A glutamate juts from a helix lined with small hydrophobic residues, and around it lies our site on holo-[acyl-carrier-protein] synthase from Microbacteriaceae. Our binder is a nanobody of 117 residues. Every structure and every verdict on binding here comes from prediction, and none from measurement.

Here is the target: MIVGIGVDLVDIPRFERSLERTPRLLERLFTSGERVLAPRSLAARYAAKEALIKALGGSDGVHWTEIEITPEPSGRPWFTLTGSTAEVVAARGITSLHLSMSHDAGLATAYVVAESESEPQTTDAAAAGPAGEQVAA

And here is the starting nanobody: QWQLVESGGGLVQAGGSLRLSCTASGFAVSEAITGWYRQTAGNEREWVAFINSGGGTKYADSVKGRFTISRDNAKNTVYLQMNSLKPEDTAVYYCAAFNFTSRKSSWGQGTPVTVSS

Predicted complex (target, then binder):
Amino acid sequence: MIVGIGVDLVDIPRFERSLERTPRLLERLFTSGERVLAPRSLAARYAAKEALIKALGGSDGVHWTEIEITPEPSGRPWFTLTGSTAEVVAARGITSLHLSMSHDAGLATAYVVAESESEPQTTDAAAAGPAGEQVAA
Amino acid sequence: QWQLVESGGGLVQAGGSLRLSCTASGFAVSEAITGWYRQTAGNEREWVAFINSGGGTKYADSVKGRFTISRDNAKNTVYLQMNSLKPEDTAVYYCAAFNFTSRKSSWGQGTPVTVSS
């Protein structure tokens, strides 16, 4: 079941200027593993963290340095969560966070889907019905 | 694969106490955030309490001072001690465990608790 969706757009040149004007933003917003990335990649991760917060419905208990975007071997990005941010996500009963990121035309974007585990009724489909329901065990 | 089994639910008078148990298999409870959730018919599931891998605890405001979560690593079990129970605590109680680094999670089947006035 989808319990939240978030999207964010970031103007990459404007984001780069913000980092230049306020160097402490790097430490406030990104993990040590993320801070070494190119500004375009940092802008995408900023968008991803904003999109996550939108998917959660707010930022209470969320700390940006507890969110890390890590690539799978396939190149697909994923969230790794720690601390009070992981606790907020657990309190919502969220079992899966899906993330997609893109760059184009001087913009970075990210899209987040939050899923919770479905109620256990897939082993008994009596209510769904065969015919359109499978009354099998 | 992670499995959780709850026990200890039942019928109790208002002002009474119950202790719920959640026994894990397939992982150590010390490796996860383990928590209790409750649900009444027609409502969304409500978070009640959790205990993190380091033993830190947090509670929903509605249960603070009345409920205590604890962990016994040797028995691989998480407990919810529920004191000063109110009729509004009536729900099905679920145990759940999460690790957002390994991206694993599991839910128990639920144990019903009824608090009569």
């Amino acid at each position: 079941m989808i319990v939240g969706i978030g999207v964010d757009l970031v103007d990459i040149p404007r984001f780069e200027r913000s980092l230049e004007r306020t160097p402490r933003l790097l430490e406030r917003l990104f993990t040590s593993g993320e801070r070494v990335l190119a500004p375009r990649s940092l802008a995408a991760r900023y968008a991803a963290k904003e999109a996550l917060i939108k998917a959660l419905g707010g930022s209470d208990g969320v700390h940006w340095t507890e969110i890390e975007i890590t690539p799978e071997p396939s190149g697909r990005p994923w969230f790794t969560l720690t601390g009070s941010t992981a606790e907020v996500v657990a309190a919502r009963g969220i079992t899966s966070l899906h993330l997609s990121m893109s760059h184009d035309a001087g913009l970075a974007t990210a899209y987040v889907v939050a899923e919770s585990e479905s109620e256990p009724q897939t082993t008994d489909a009596a209510a769904a019905g065969p015919a359109g329901e499978q009354v099998a065990a | 694969q992670w499995q959780l089994v709850e026990s200890g639910g039942g019928l109790v008078q208002a002002g009474g106490s119950l202790r719920l148990s959640c026994t894990a298999s397939g992982f150590a409870v010390s490796e996860a955030i383990t928590g209790w959730y409750r649900q009444t018919a027609g409502n969304e599931r409500e978070w009640v309490a959790f205990i993190n891998s380091g033993g830190g605890t947090k509670y929903a405001d509605s249960v603070k001072g009345r409920f205590t979560i604890s962990r016994d690593n040797a028995k691989n079990t998480v407990y919810l001690q529920m004191n000063s129970l109110k009729p509004e605590d009536t729900a099905v109680y679920y145990c759940a465990a999460f690790n957002f680094t390994s991206r694993k999670s599991s839910w128990g089947q639920g144990t019903p608790v009824t608090v009569s006035s």

We number sequentially along each chain, without an antibody scheme. That glutamate is the target's E87, which touches the binder's I33 and F50 and hydrogen-bonds to its N52. Framework residues Y37 and W47 lean on the target's A91, while CDR3 reaches across the helix to the neighbouring strands. We compare each mutant with the baseline, the best design so far.

It is through G54E and S105A that we first modify the binder, and its predicted affinity rises sharply. Position 54, in CDR2, has no lasting target contact before or after. In CDR3, S105 only grazes the target's T95, whereas alanine settles against it. The binder also shifts, and its framework R45 now meets the target's S118 and hydrogen-bonds to that backbone. We cannot divide the credit, and both substitutions enter the baseline.

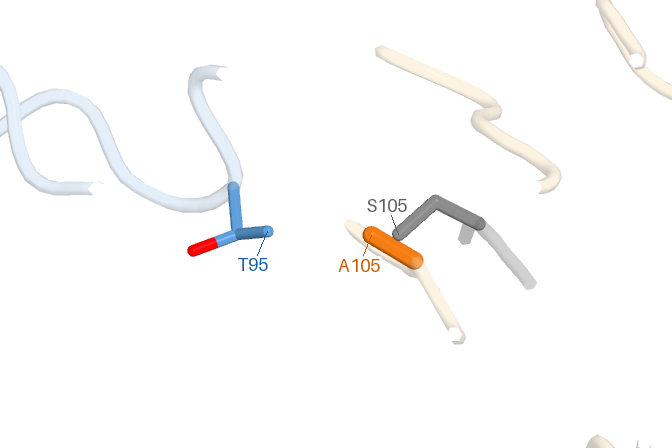
S105A beside the target's T95, with the old side chain gray, the new one orange and the target residue blue. Only one of the repeated predictions is pictured each time, with dashes for its possible hydrogen bonds; the text follows the consensus of the predictions, so the two can differ.

It is R103K whose consequences we see next: predicted binding worsens greatly. In CDR3, R103 forms a salt bridge with the target's E72 and lies against its W78. With lysine, the binder cannot be placed reliably. The charge is preserved, so I infer that arginine's reach or its flat guanidinium group matters too.

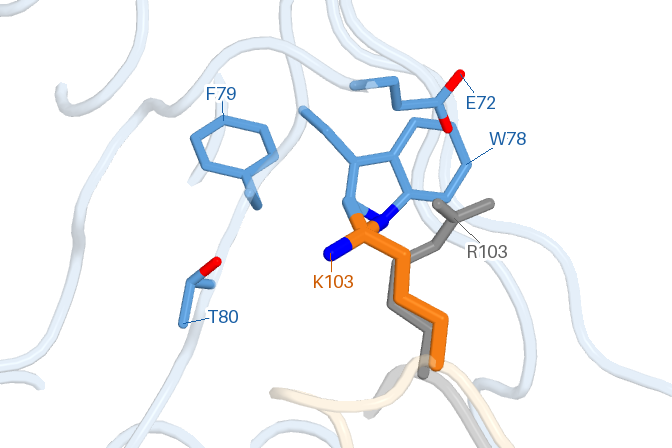
R103K with the target's E72, W78, F79 and T80.

Against the target, F98S makes for a much worse predicted binder. This CDR3 phenylalanine covers the target's A90 and G93, while serine merely brushes I94 and T95. The binder moves, and its R45 loses hold of the target's S118. A small polar side chain probably leaves the end of the helix poorly covered.

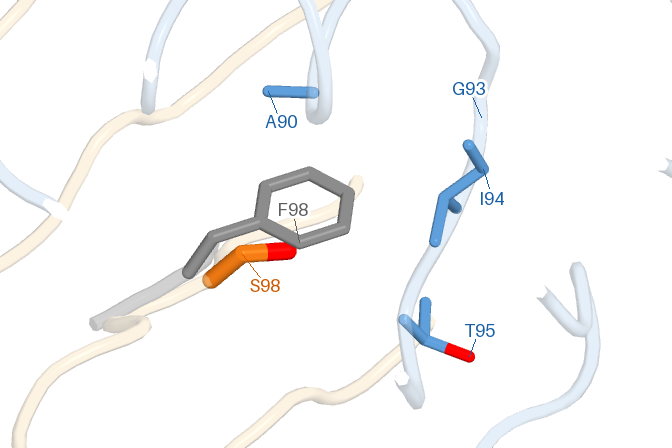
F98S with the target's A90, G93, I94 and T95.

With F98Y and R103M together, modelled affinity falls steeply. Phenylalanine's contacts with the target's A90 and G93, and arginine's with E72 and W78, give way to an uncertain arrangement. Methionine cannot form a salt bridge, and tyrosine brings a hydroxyl to accommodate, but this mutant cannot tell us how much each matters.

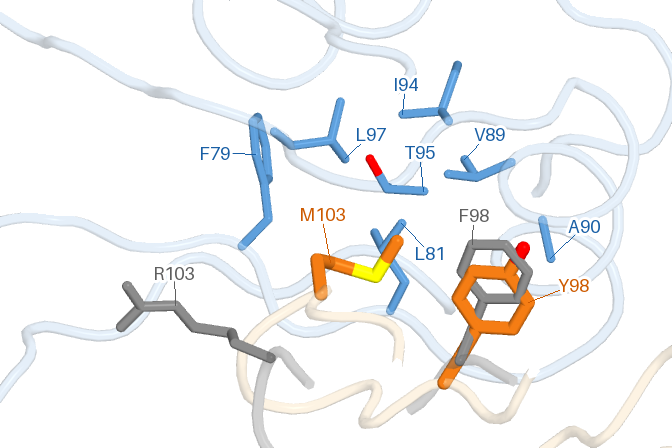
F98Y and R103M with target residues including F79, L81, A90 and I94.

Now consider the consequences of F98I: computed binding is far worse. Isoleucine keeps the contact with the target's A90 but gives up G93, and the binder's F100 loses its backbone hydrogen bond to the target's L81. Hydrophobicity alone seems insufficient; the flat ring may also help position the loop.

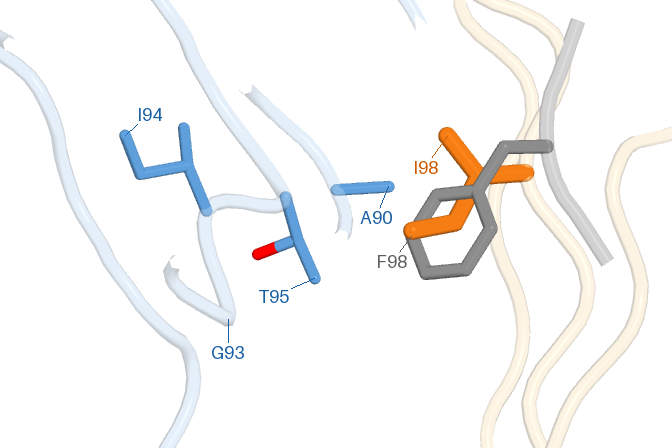
F98I with the target's A90, G93, I94 and T95.

F100W makes for a much weaker binder in the prediction. Besides that backbone bond, F100 nestles among the target's L81, A86, V89 and A90, between strand and helix. Tryptophan yields no dependable complex. Its double ring may be too bulky for this hollow.

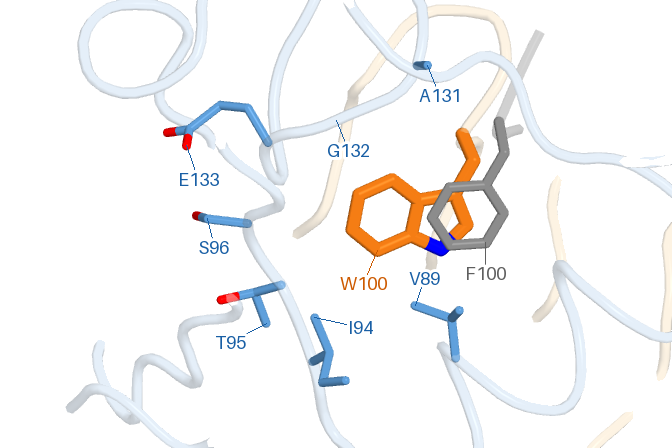
F100W with target residues including V89, I94, T95 and S96.

It is through I33H that we alter CDR1, and expected affinity drops a long way. Isoleucine rests on the target's A86, E87 and A90; with histidine, the binder's placement becomes doubtful. A polar ring plausibly suits these alanines less well than a branched hydrocarbon does.

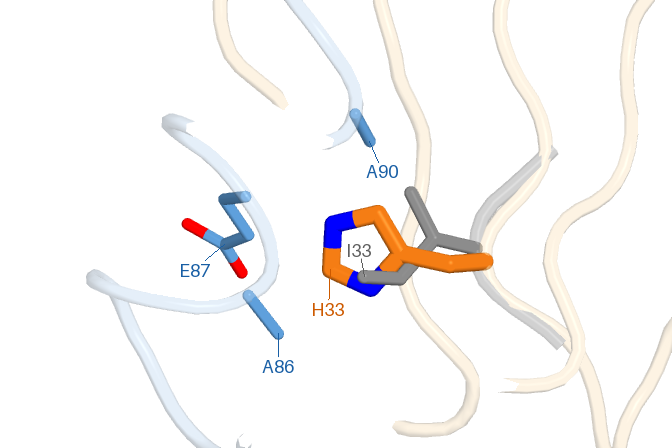
I33H, laid onto the earlier design's pose, with the target's A86, E87 and A90.

It is K58R that we follow in CDR2: predicted binding deteriorates badly. In the baseline, K58 makes a salt bridge with the target's E87, but the arginine mutant finds no convincing fit. Again, keeping the charge is not enough. Perhaps the broader tip is awkward where other binder residues already surround the glutamate.

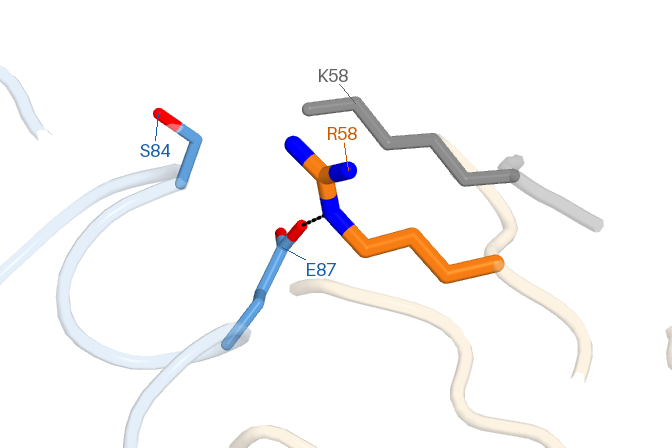
K58R with the target's S84 and E87.

Against the target, R103S makes for a far poorer modelled binder. Serine has neither the charge to pair with the target's E72 nor the length to lie along W78, and no trustworthy complex emerges. Taken with lysine, this suggests a need for arginine itself.

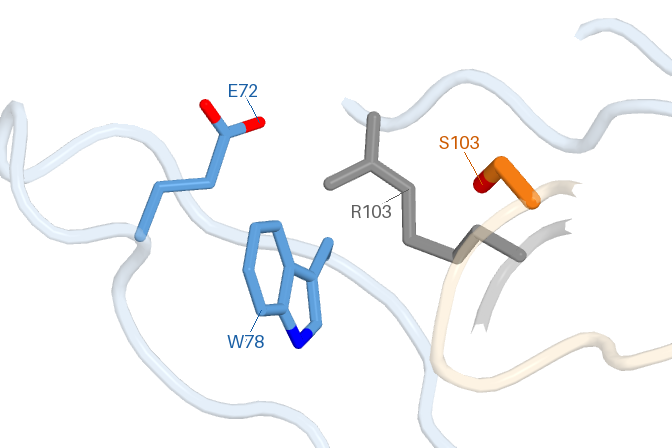
R103S with the target's E72 and W78.

We modify CDR3 through F100Y and A105K, and predicted affinity plunges. The baseline has F100 in its hydrophobic hollow and A105 against the target's T95. The mutant's position is too uncertain for us to read new contacts, and this pair alone cannot assign the blame.

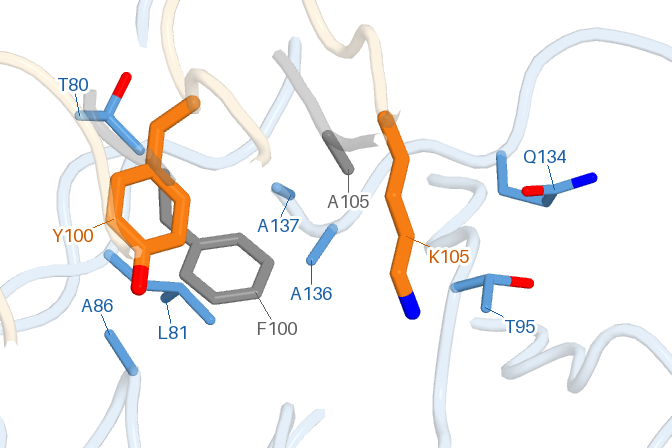
F100Y and A105K with target residues including T80, L81, A86 and T95.

It is F100Y alone that we examine now: predicted binding improves. Tyrosine keeps the backbone bond to the target's L81 and the contacts with L81, A86, V89 and A90. It adds hydrogen bonds to the target's backbone at A90 and I94, presumably through its hydroxyl. The binder resettles, bringing its F98 against I94 as well. F100Y joins the baseline, and since the previous mutant differs only by A105K, that lysine is implicated in its loss.

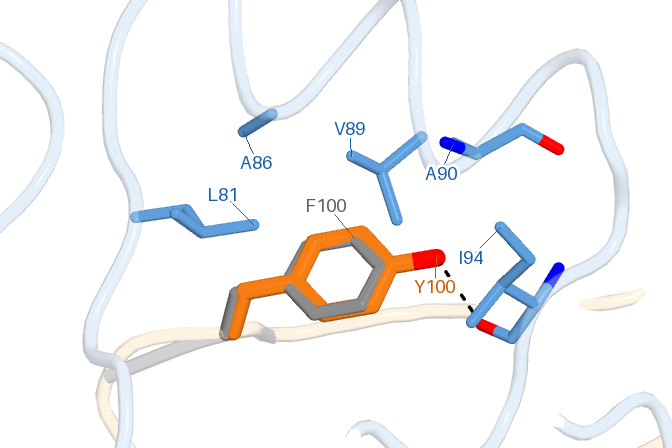
F100Y with the target's L81, A86, V89, A90 and I94.

T101S makes for an essentially unchanged binder, as computed. Either side chain at this CDR3 position only skims the target's T80, L81 and T82, so threonine's methyl group appears to contribute little. The baseline keeps T101.

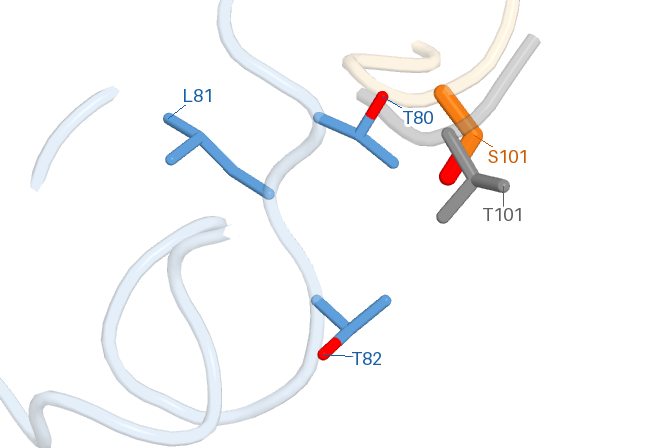
T101S with the target's T80, L81 and T82.

It is through Y100R that we next change the binder, and modelled affinity falls heavily. Tyrosine supplies both nonpolar contact and hydrogen bonds between the target's L81 and I94; arginine leaves the docking unresolved. It can donate hydrogen bonds too, but its charge is probably costly in such a hydrophobic spot.

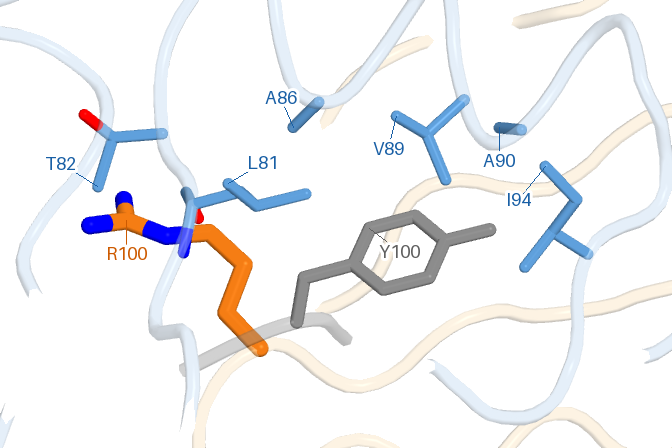
Y100R, laid onto the earlier design's pose, with target residues including L81, A86, V89 and A90.

Consider what follows from S102K: predicted binding improves. Neither serine nor lysine at this CDR3 position holds a steady contact with the target. The binder's placement changes, but the contacts do not explain the gain. We carry S102K into the baseline.

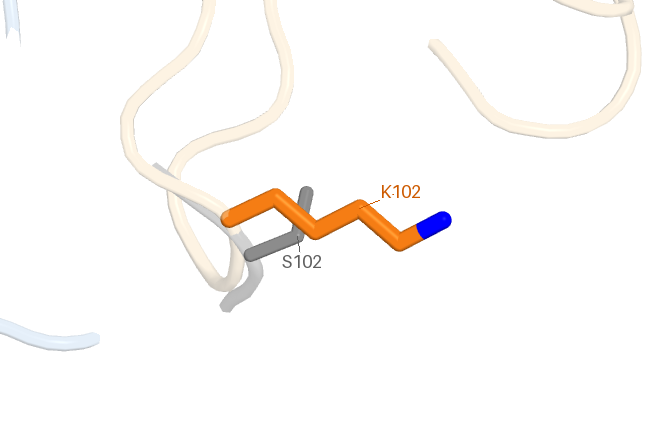
S102K, with no target residue near enough to be drawn.

Against the target, A105Q makes for a much worse predicted binder. Glutamine still touches the target's T95, as alanine does, but the binder shifts and its F98 parts from the target's I94. Together with the lysine result, this suggests that long side chains here disturb a close fit.

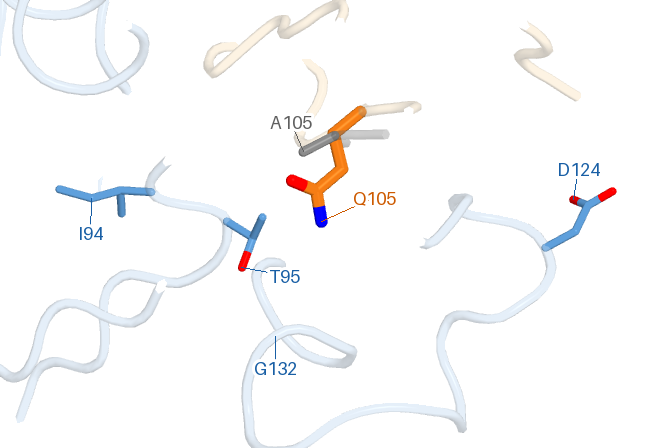
A105Q with the target's I94, T95, D124 and G132.

Our best design therefore carries G54E, F100Y, S102K and S105A. Its interface is modelled with confidence, and it is predicted to bind far better than the starting nanobody.

Here is its sequence: QWQLVESGGGLVQAGGSLRLSCTASGFAVSEAITGWYRQTAGNEREWVAFINSEGGTKYADSVKGRFTISRDNAKNTVYLQMNSLKPEDTAVYYCAAFNYTKRKASWGQGTPVTVSS

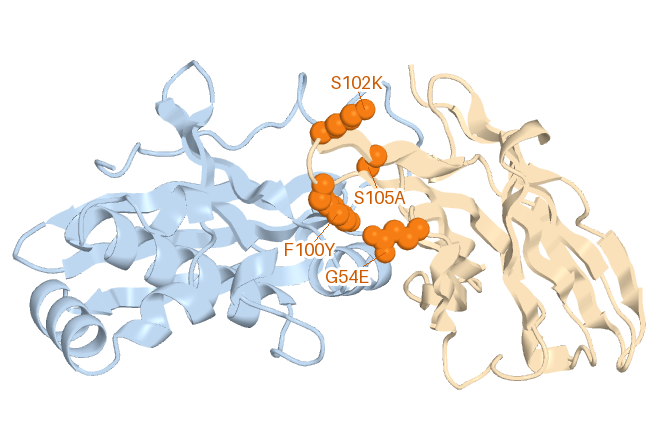
The whole final complex, with the target pale blue, the binder pale orange and the side chains that differ from the start as orange spheres.

So what does this target want from a binder? The predictions favor nonpolar cover for its helix: isoleucine at binder position 33, phenylalanine at 98 and tyrosine at 100, whose ring fills the hollow while its hydroxyl can reach the target's backbone. They favor particular partners for the glutamates, with the binder's K58 at the target's E87 and its R103 at E72 and W78. Binder residues Y37, W47, F50, N52 and W107 also line the interface, though no mutant tests them.

At binder position 105, the predictions favor a small residue such as alanine. They accept threonine or serine at 101, and prefer lysine to serine at 102 for reasons we cannot see. They disfavor histidine at 33, losing the ring at 98, tryptophan or arginine at 100, long side chains at 105, and treating lysine and arginine as interchangeable at either salt bridge.